Client: My target is the ligand-binding domain of an AsnC/Lrp-type transcription regulator, from a family of DNA-binding proteins that often respond to amino acids. Its sequence is: MRATSRGPDSSPPNSLAMAEAAYLLIALDRSTPMAVAREVRKVPGVVDAHVTMGDFDVIALVEHVETKGFPTVAAAVQRIEGVSKVVTCVVVNP
The starting binder is an 81-residue miniprotein: MKKAVTLTKDGKLLVFVVAEDGKVVVVEADSKKEEAAALKLAEKLASMSKEELKKLLGESGKKEFEFDGIKFLVRLAEANS

Structure prediction before any mutation:
Amino acid sequence: MRATSRGPDSSPPNSLAMAEAAYLLIALDRSTPMAVAREVRKVPGVVDAHVTMGDFDVIALVEHVETKGFPTVAAAVQRIEGVSKVVTCVVVNP
Amino acid sequence: MKKAVTLTKDGKLLVFVVAEDGKVVVVEADSKKEEAAALKLAEKLASMSKEELKKLLGESGKKEFEFDGIKFLVRLAEANS
């Protein structure tokens, strides 16, 4: 992830190269949310996934080097059995 | 018509409010006990325009708020679906 750093010599922190971040809000039509959360965690780019309360059933945190990668992650999540909808929420100024 | 999602992880609470214009307000609180206040804050902020909210949160896109005597961390996201 961190693309550049110098050795122990003083380099700026790699803060400007922070990974892009998004949340996936995931609705299910018939599966158990815990089983789906476990499958979501296996998708490359997903940092973590949790069962939620409210209008969605599972939320995933996604990190990627660029925002173009988020549709690929979302598509993989959409293919998981029981997933009916995925809303990708790209974090502004992560 | 706004949508809301909450979760608890490691004792911390996250509240998401998704506005119809694609604005997403994320409020983090220290525990689930603050859920009602966190949701109220998130809904208030989600009612602001994107421009007003970006101005309020500043260039970092996140800011600590004190609301009802409770400290919250607030950040903005954008829905793309």
What does the site look like?

Consultant: It is mostly strands. Target residues Val87 to Val91 form one stretch, with Val92, Asn93 and Pro94 just after it. A second area combines His50, Thr52, Asp55, Phe56 and Ile59, with Tyr23 nearby. Charge is sparse: Asp48, Asp55 and Lys85. In the starting model, the binder's first strand (residues 3 to 7) lies along the second area, and its last strand (76 to 79) pairs with the first. Everything here is computed, structures and outcomes alike: a prediction model's scoring of the interface, not a lab assay, decides whether a change counts as better or worse. A change joins the parent sequence only if it is predicted to improve it.

Client: First step: Lys9Pro with Leu76Pro. Does this variant still hold onto the target as well as before?

Consultant: No, it is predicted to hold on much less well, so the parent sequence stays. Binder Lys9 forms a salt bridge with target Asp48 and rests on His50; binder Leu76, in the last strand, pairs through its backbone with Val92 and covers it. The variant has no reliable modelled pose. Proline carries no charge and fits poorly into strand pairing, which probably hurts, but the two changes can't be separated.

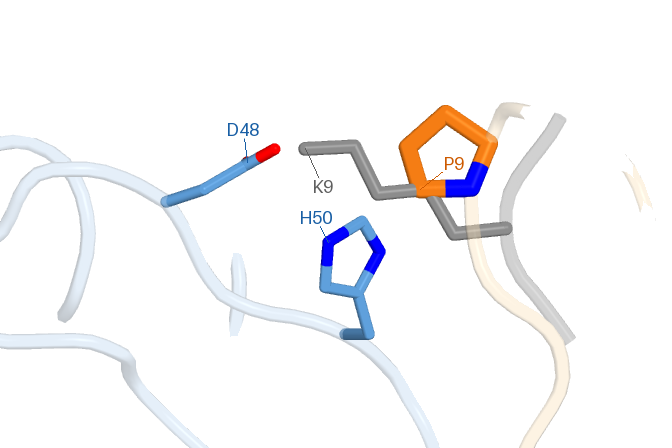
Lys9Pro in orange over the original lysine in gray, laid onto the earlier design's pose, with target Asp48 and His50 in blue. Throughout, dashed lines are the polar contacts of just the one model drawn; a bond that most other predictions lack is treated as absent in the text.

Client: Can the Ala77Arg variant out-bind the parent sequence?

Consultant: No, it is predicted to fall short. Ala77 sits in the binder's last strand, its small side chain against target Cys89. Arginine is long and charged, a likely mismatch for that small contact. The model doesn't settle on a pose, so any new contacts are unknown.

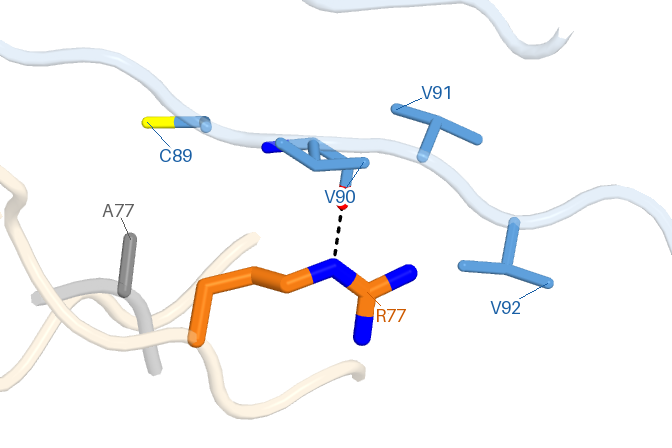
Ala77Arg beside target residues Cys89, Val90, Val91 and Val92.

Client: Should I prioritize Ala77Gln when choosing which binders to make?

Consultant: No, deprioritize it; predicted binding falls sharply. The same alanine contact with Cys89 is at stake. Glutamine is uncharged, so charge can't be the whole problem; extra size and polarity may be. Why it fares worse than arginine isn't explained by the contacts, since this pose is uncertain too.

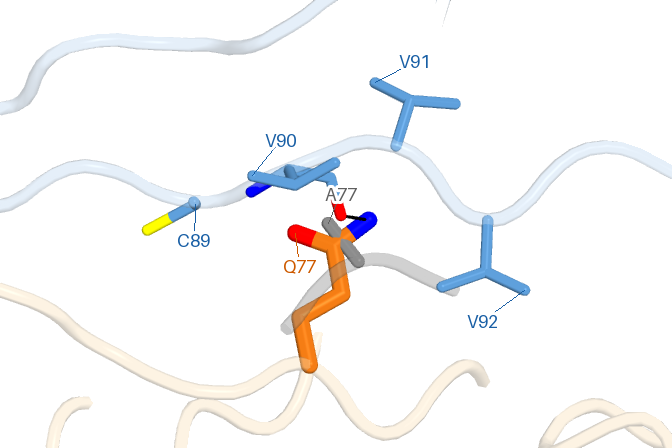
Ala77Gln beside target residues Cys89, Val90, Val91 and Val92.

Client: I'm deciding whether to order the variant with Glu78Gln and Ala79Trp. Does it bind better or worse than the parent sequence?

Consultant: Worse; the predicted drop is large. Binder Glu78 pairs backbone to backbone with target Val90, while Ala79 only grazes Val87, Thr88 and Cys89. Tryptophan is far bulkier than alanine and may not fit there, but glutamine also removes a charge next door, and the pair gives no trustworthy pose to tell them apart.

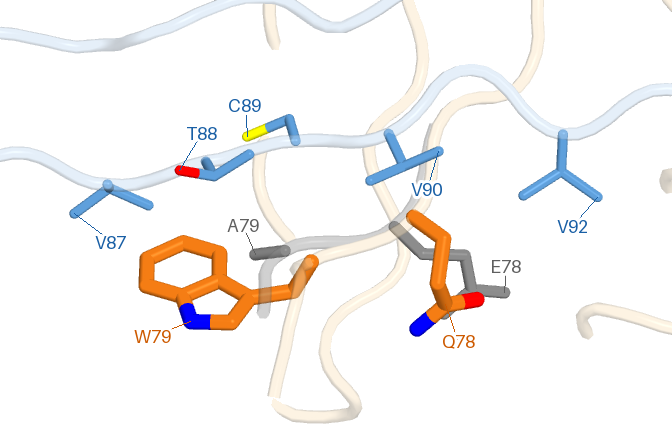
Glu78Gln and Ala79Trp beside target residues Val87, Thr88, Cys89, Val90 and Val92.

Client: With Leu76Ile, does the binder become less sticky toward the target?

Consultant: Yes, less sticky, by prediction. Leu76 pairs with target Val92 through its backbone and covers it with its side chain. Isoleucine is equally greasy, so lost hydrophobicity isn't the reason; its different shape may be. With no dependable pose, the contacts can't confirm that.

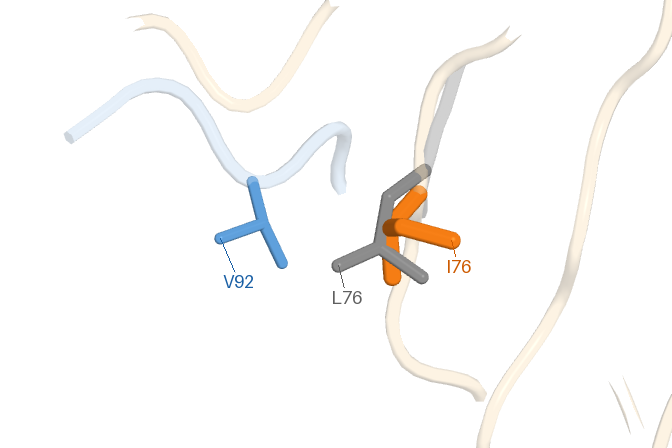
Leu76Ile beside target residue Val92.

Client: Rate Glu78Asp as positive, negative or null for affinity.

Consultant: Negative, most likely, as the model sees it. Aspartate keeps the charge of Glu78 but is shorter, so charge alone doesn't seem to be enough here. The parent's backbone pairing with target Val90 can't be checked in the variant, whose placement is unclear.

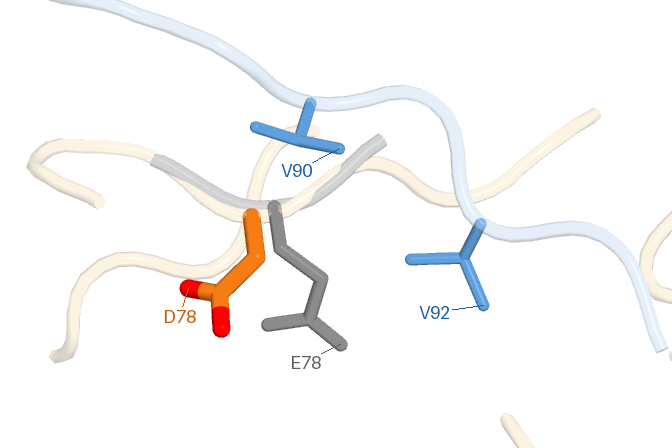
Glu78Asp beside target residues Val90 and Val92.

Client: Next step: Ser60Val with Ala77Ser. Does the variant hold on as well as before?

Consultant: No, much less well, according to the prediction. Binder Ser60 is in a loop and makes only slight contact with target Asn93; Ala77 is the residue against Cys89. Serine is nearly as small as alanine but polar, which may suit that contact less. Valine at 60 could equally be responsible, and the modelled pose is too unsure to help.

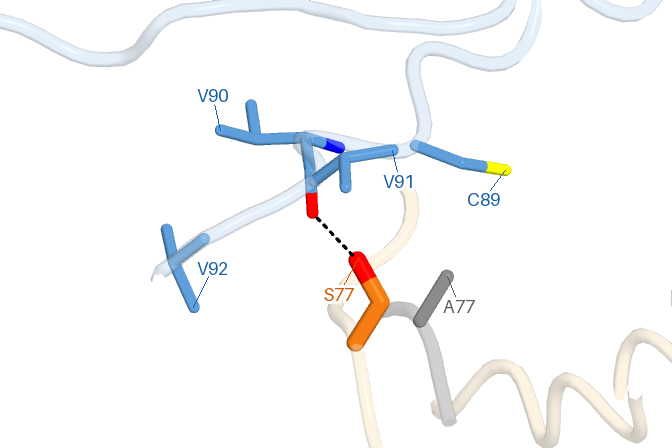
Ala77Ser beside target residues Cys89, Val90, Val91 and Val92.

Client: Can the variant with Glu78Pro and Asn80Gly out-bind the parent sequence?

Consultant: No, it is predicted to fall well short. Both binder residues pair through their backbones, Glu78 with target Val90 and Asn80 with Thr88. Proline is a poor partner for strand pairing and glycine adds flexibility, so either could weaken this edge. No firm pose emerges to show which matters more.

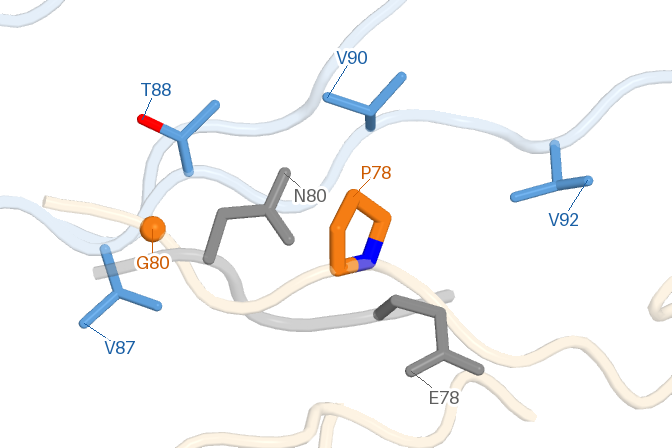
Glu78Pro and Asn80Gly beside target residues Val87, Thr88, Val90 and Val92.

Client: Should I prioritize Lys3Asp together with Val24Ile?

Consultant: No, deprioritize it; binding is expected to fall sharply. Lys3, in the binder's first strand, lies against target Asp55 and Phe56, with Lys85 close by. Aspartate would bring a negative charge near Asp55, a likely repulsion. Val24 touches Cys89, and isoleucine is only slightly larger, but its share of the loss is unknown.

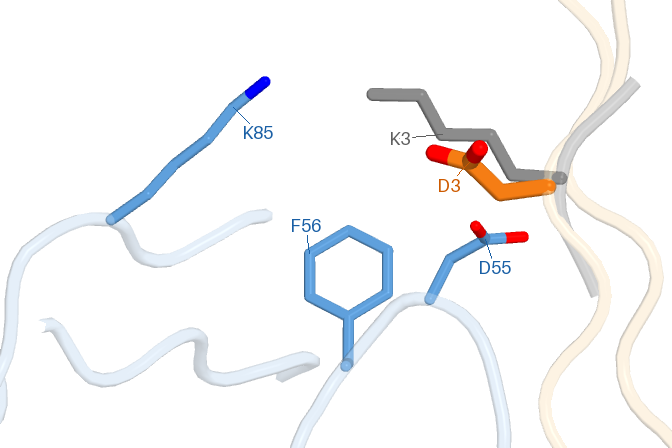
Lys3Asp laid onto the earlier design's pose, beside target residues Asp55, Phe56 and Lys85.

Client: I'm weighing an order for Thr6Lys plus Phe16Val. Better or worse than the parent sequence?

Consultant: Worse, by a large predicted margin. Thr6 pairs through its backbone with target Met53, and Phe16, on the binder's second strand, packs against Tyr23 and Ile59. Valine is smaller and not aromatic, so it probably covers those two less well. Lysine adds a charge at position 6, and the pair leaves the blame shared.

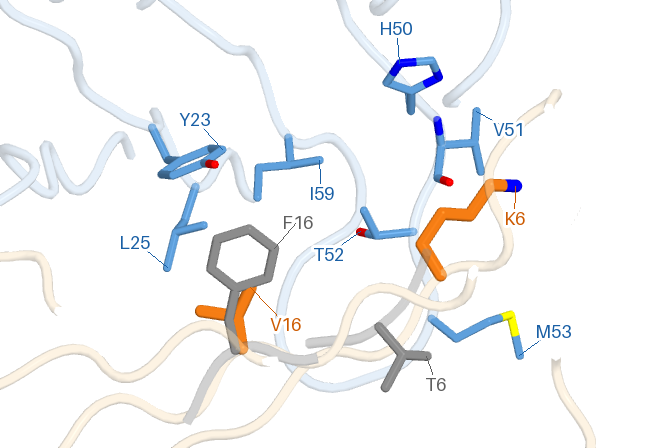
Thr6Lys and Phe16Val laid onto the earlier design's pose, beside target residues Tyr23, Leu25, His50, Val51, Thr52, Met53 and Ile59.

Client: With Leu76Met and Glu78Asp, does the binder become less sticky?

Consultant: Yes, less sticky in the model's estimate. Glu78Asp alone is already predicted to weaken binding, so this step can't show what methionine does. It does show that methionine, flexible and greasy, doesn't rescue the shorter acid. The parent's pairing with Val92 and Val90 can't be traced in so uncertain a pose.

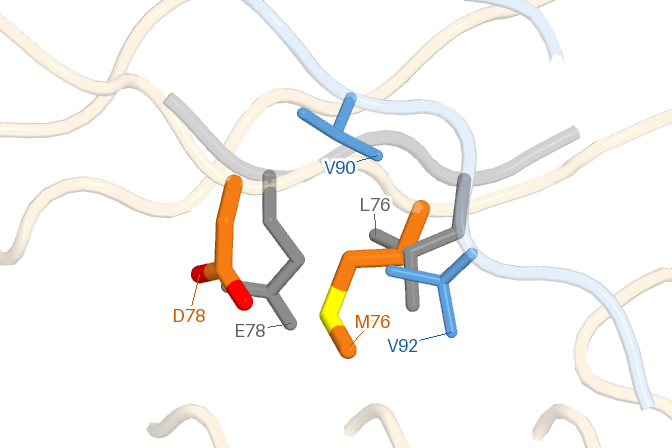
Leu76Met and Glu78Asp beside target residues Val90 and Val92.

Client: Rate Ala4Leu with Ala79Asp: positive, negative or null?

Consultant: Null, most likely; predicted affinity is about the same, and the parent sequence stays. Here the pose is readable, and it shifts. Ala4 pairs with target Asp55 through its backbone; Leu4 instead covers Thr52, Phe56 and Ile59. Binder Lys3 now makes a backbone bond to Asp55, while Val5 leaves Thr52. Gains and losses may roughly cancel. Asp79 still only brushes Val87.

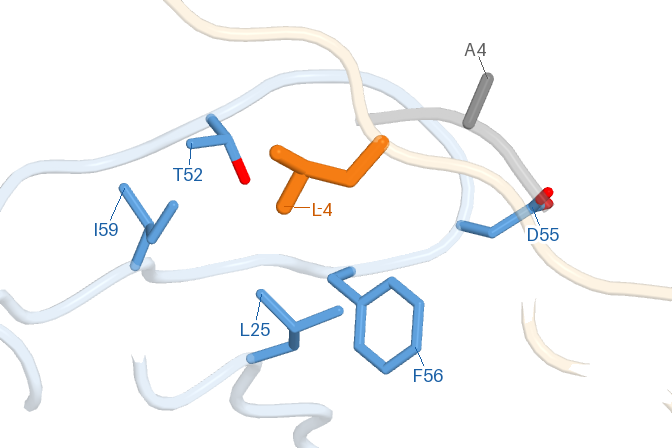
Ala4Leu beside target residues Leu25, Thr52, Asp55, Phe56 and Ile59.

Client: Does the Glu78Ser variant hold onto the target as well as before?

Consultant: No, the prediction is that it holds on less well. Serine is small and uncharged, so it loses both the length and the charge of Glu78. Either loss could matter beside target Val90, though no clear pose shows how.

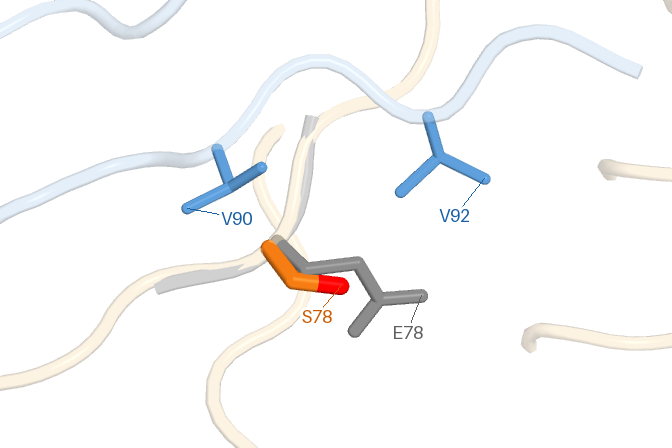
Glu78Ser beside target residues Val90 and Val92.

Client: Can Ala4Leu with Glu78Arg out-bind the parent sequence?

Consultant: No, it is predicted to fall short. Leu4 makes the same contacts with Thr52, Phe56 and Ile59 as before, and Arg78 even keeps the backbone pairing with Val90. So that pairing alone doesn't secure binding. The reversed charge at 78 is a plausible culprit, but the pose also shifts, bringing binder Lys2 close to target Lys85, and the changes came together.

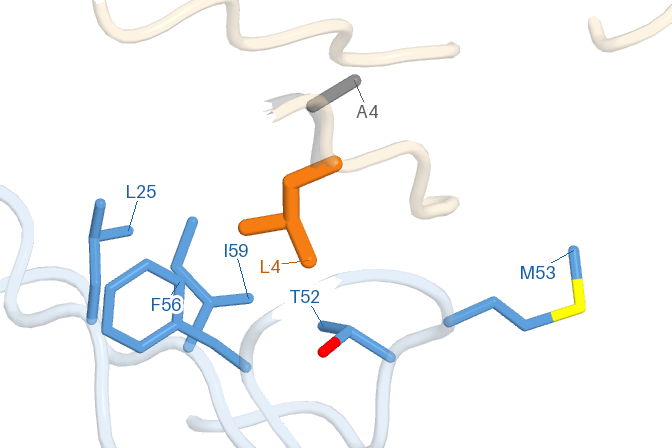
Ala4Leu, with the old binder laid onto the new pose, beside target residues Leu25, Thr52, Met53, Phe56 and Ile59.

Client: Should I prioritize Leu7Ile with Val26Ile?

Consultant: No, deprioritize it; predicted binding falls sharply. Leu7, in the first strand, covers target His50, Thr52 and Ile59, whereas Val26 has no steady contact. Both replacements stay greasy, so a change of shape at Leu7 is one possible reason. The contacts don't settle it, as the variant's pose is unresolved.

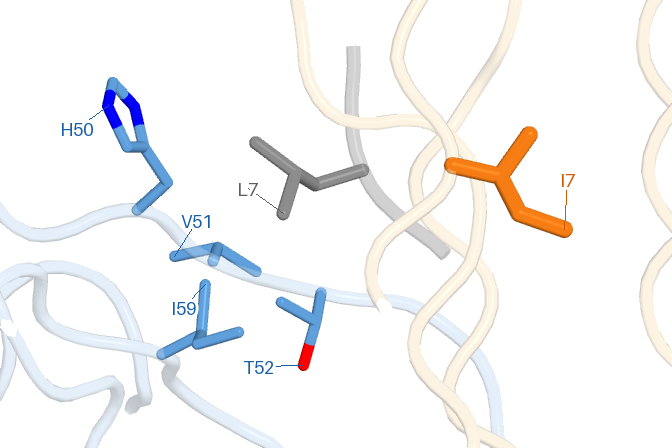
Leu7Ile laid onto the earlier design's pose, beside target residues His50, Val51, Thr52 and Ile59.

Client: I'm deciding whether to order Thr6Val. Better or worse than the parent sequence?

Consultant: Better; the predicted improvement is large, and Thr6Val joins the parent sequence. Thr6 offers only backbone pairing with target Met53. Val6 packs on His50 and Thr52 instead, and its greasier side chain probably suits that surface. The neighbors rearrange: Lys2 now lies against Asp55 and Phe56, and Lys3 takes over the backbone pairing with Asp55 from Ala4.

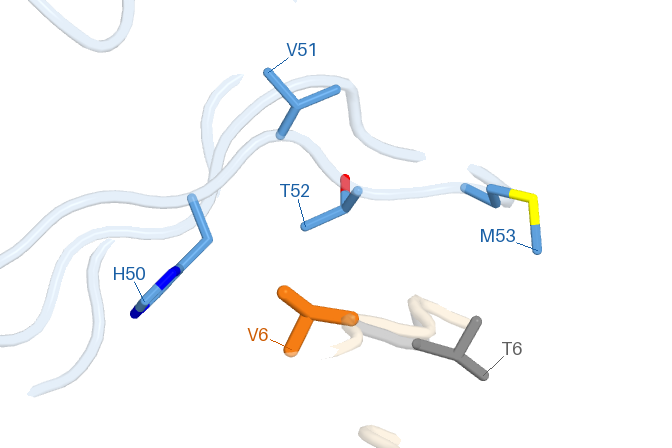
Thr6Val beside target residues His50, Val51, Thr52 and Met53.

Client: On that new parent, with Gly61Ser and Asn80Gln, does the binder become less sticky?

Consultant: No, it becomes stickier, by prediction, and both changes are kept. Gln80 retains the backbone pairing with target Thr88 and adds packing on Thr88 and Val90, perhaps because it is longer than asparagine. Ser61 only lightly meets Asn93 and Pro94. Elsewhere, binder Gly58 gains a backbone bond to Asn93, and Arg75 bonds to Tyr23 and packs on Val91. The credit can't be divided between the two changes.

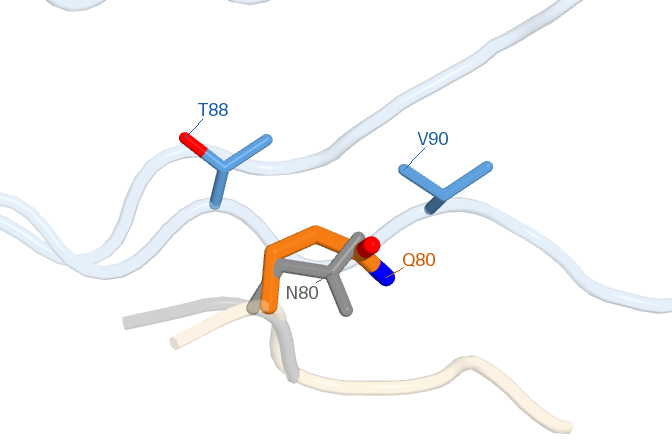
Asn80Gln beside target residues Thr88 and Val90.

Client: So where does the design end up?

Consultant: The best design carries Thr6Val, Gly61Ser and Asn80Gln, and is predicted to bind far better than the start: MKKAVVLTKDGKLLVFVVAEDGKVVVVEADSKKEEAAALKLAEKLASMSKEELKKLLGESSKKEFEFDGIKFLVRLAEAQS

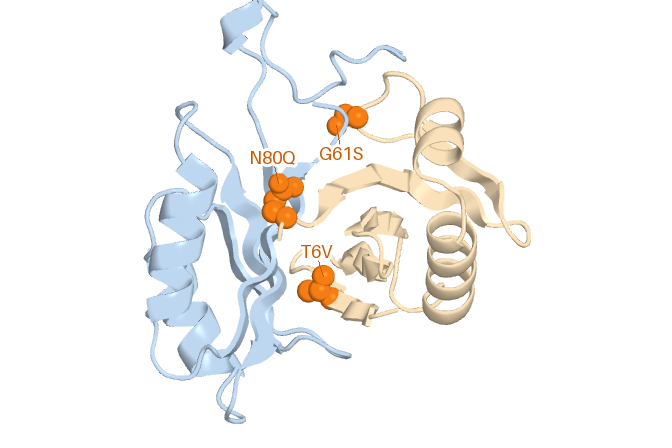
The whole final complex, target in pale blue and binder in pale orange, with the side chains that differ from the start as orange spheres.

Client: What does this target want from a binder?

Consultant: The predictions favor two strands held against it. In the last strand, they favor leucine at 76 over Val92, small and apolar alanine at 77 against Cys89, and glutamate at 78: every replacement tried there scores worse, alone or in a pair. Glutamine at 80 looks promising beside Thr88 and Val90, though it arrived with Gly61Ser.

In the first strand, the clearest lesson is valine at 6, facing His50 and Thr52. Lysines at 2 and 3 sit near Asp55, and Lys9 pairs with Asp48; the losses on replacing Lys3 and Lys9 fit a need for positive charge, but both came with other changes. Phe16 probably earns its place as an aromatic cover for Tyr23, Leu25 and Ile59, with the same caution.

What to avoid, as far as the predictions go, is proline in the pairing strands, long polar side chains at 77, and trading glutamate 78 for something shorter. Greasy-for-greasy swaps aren't automatically safe either, as Leu76Ile shows.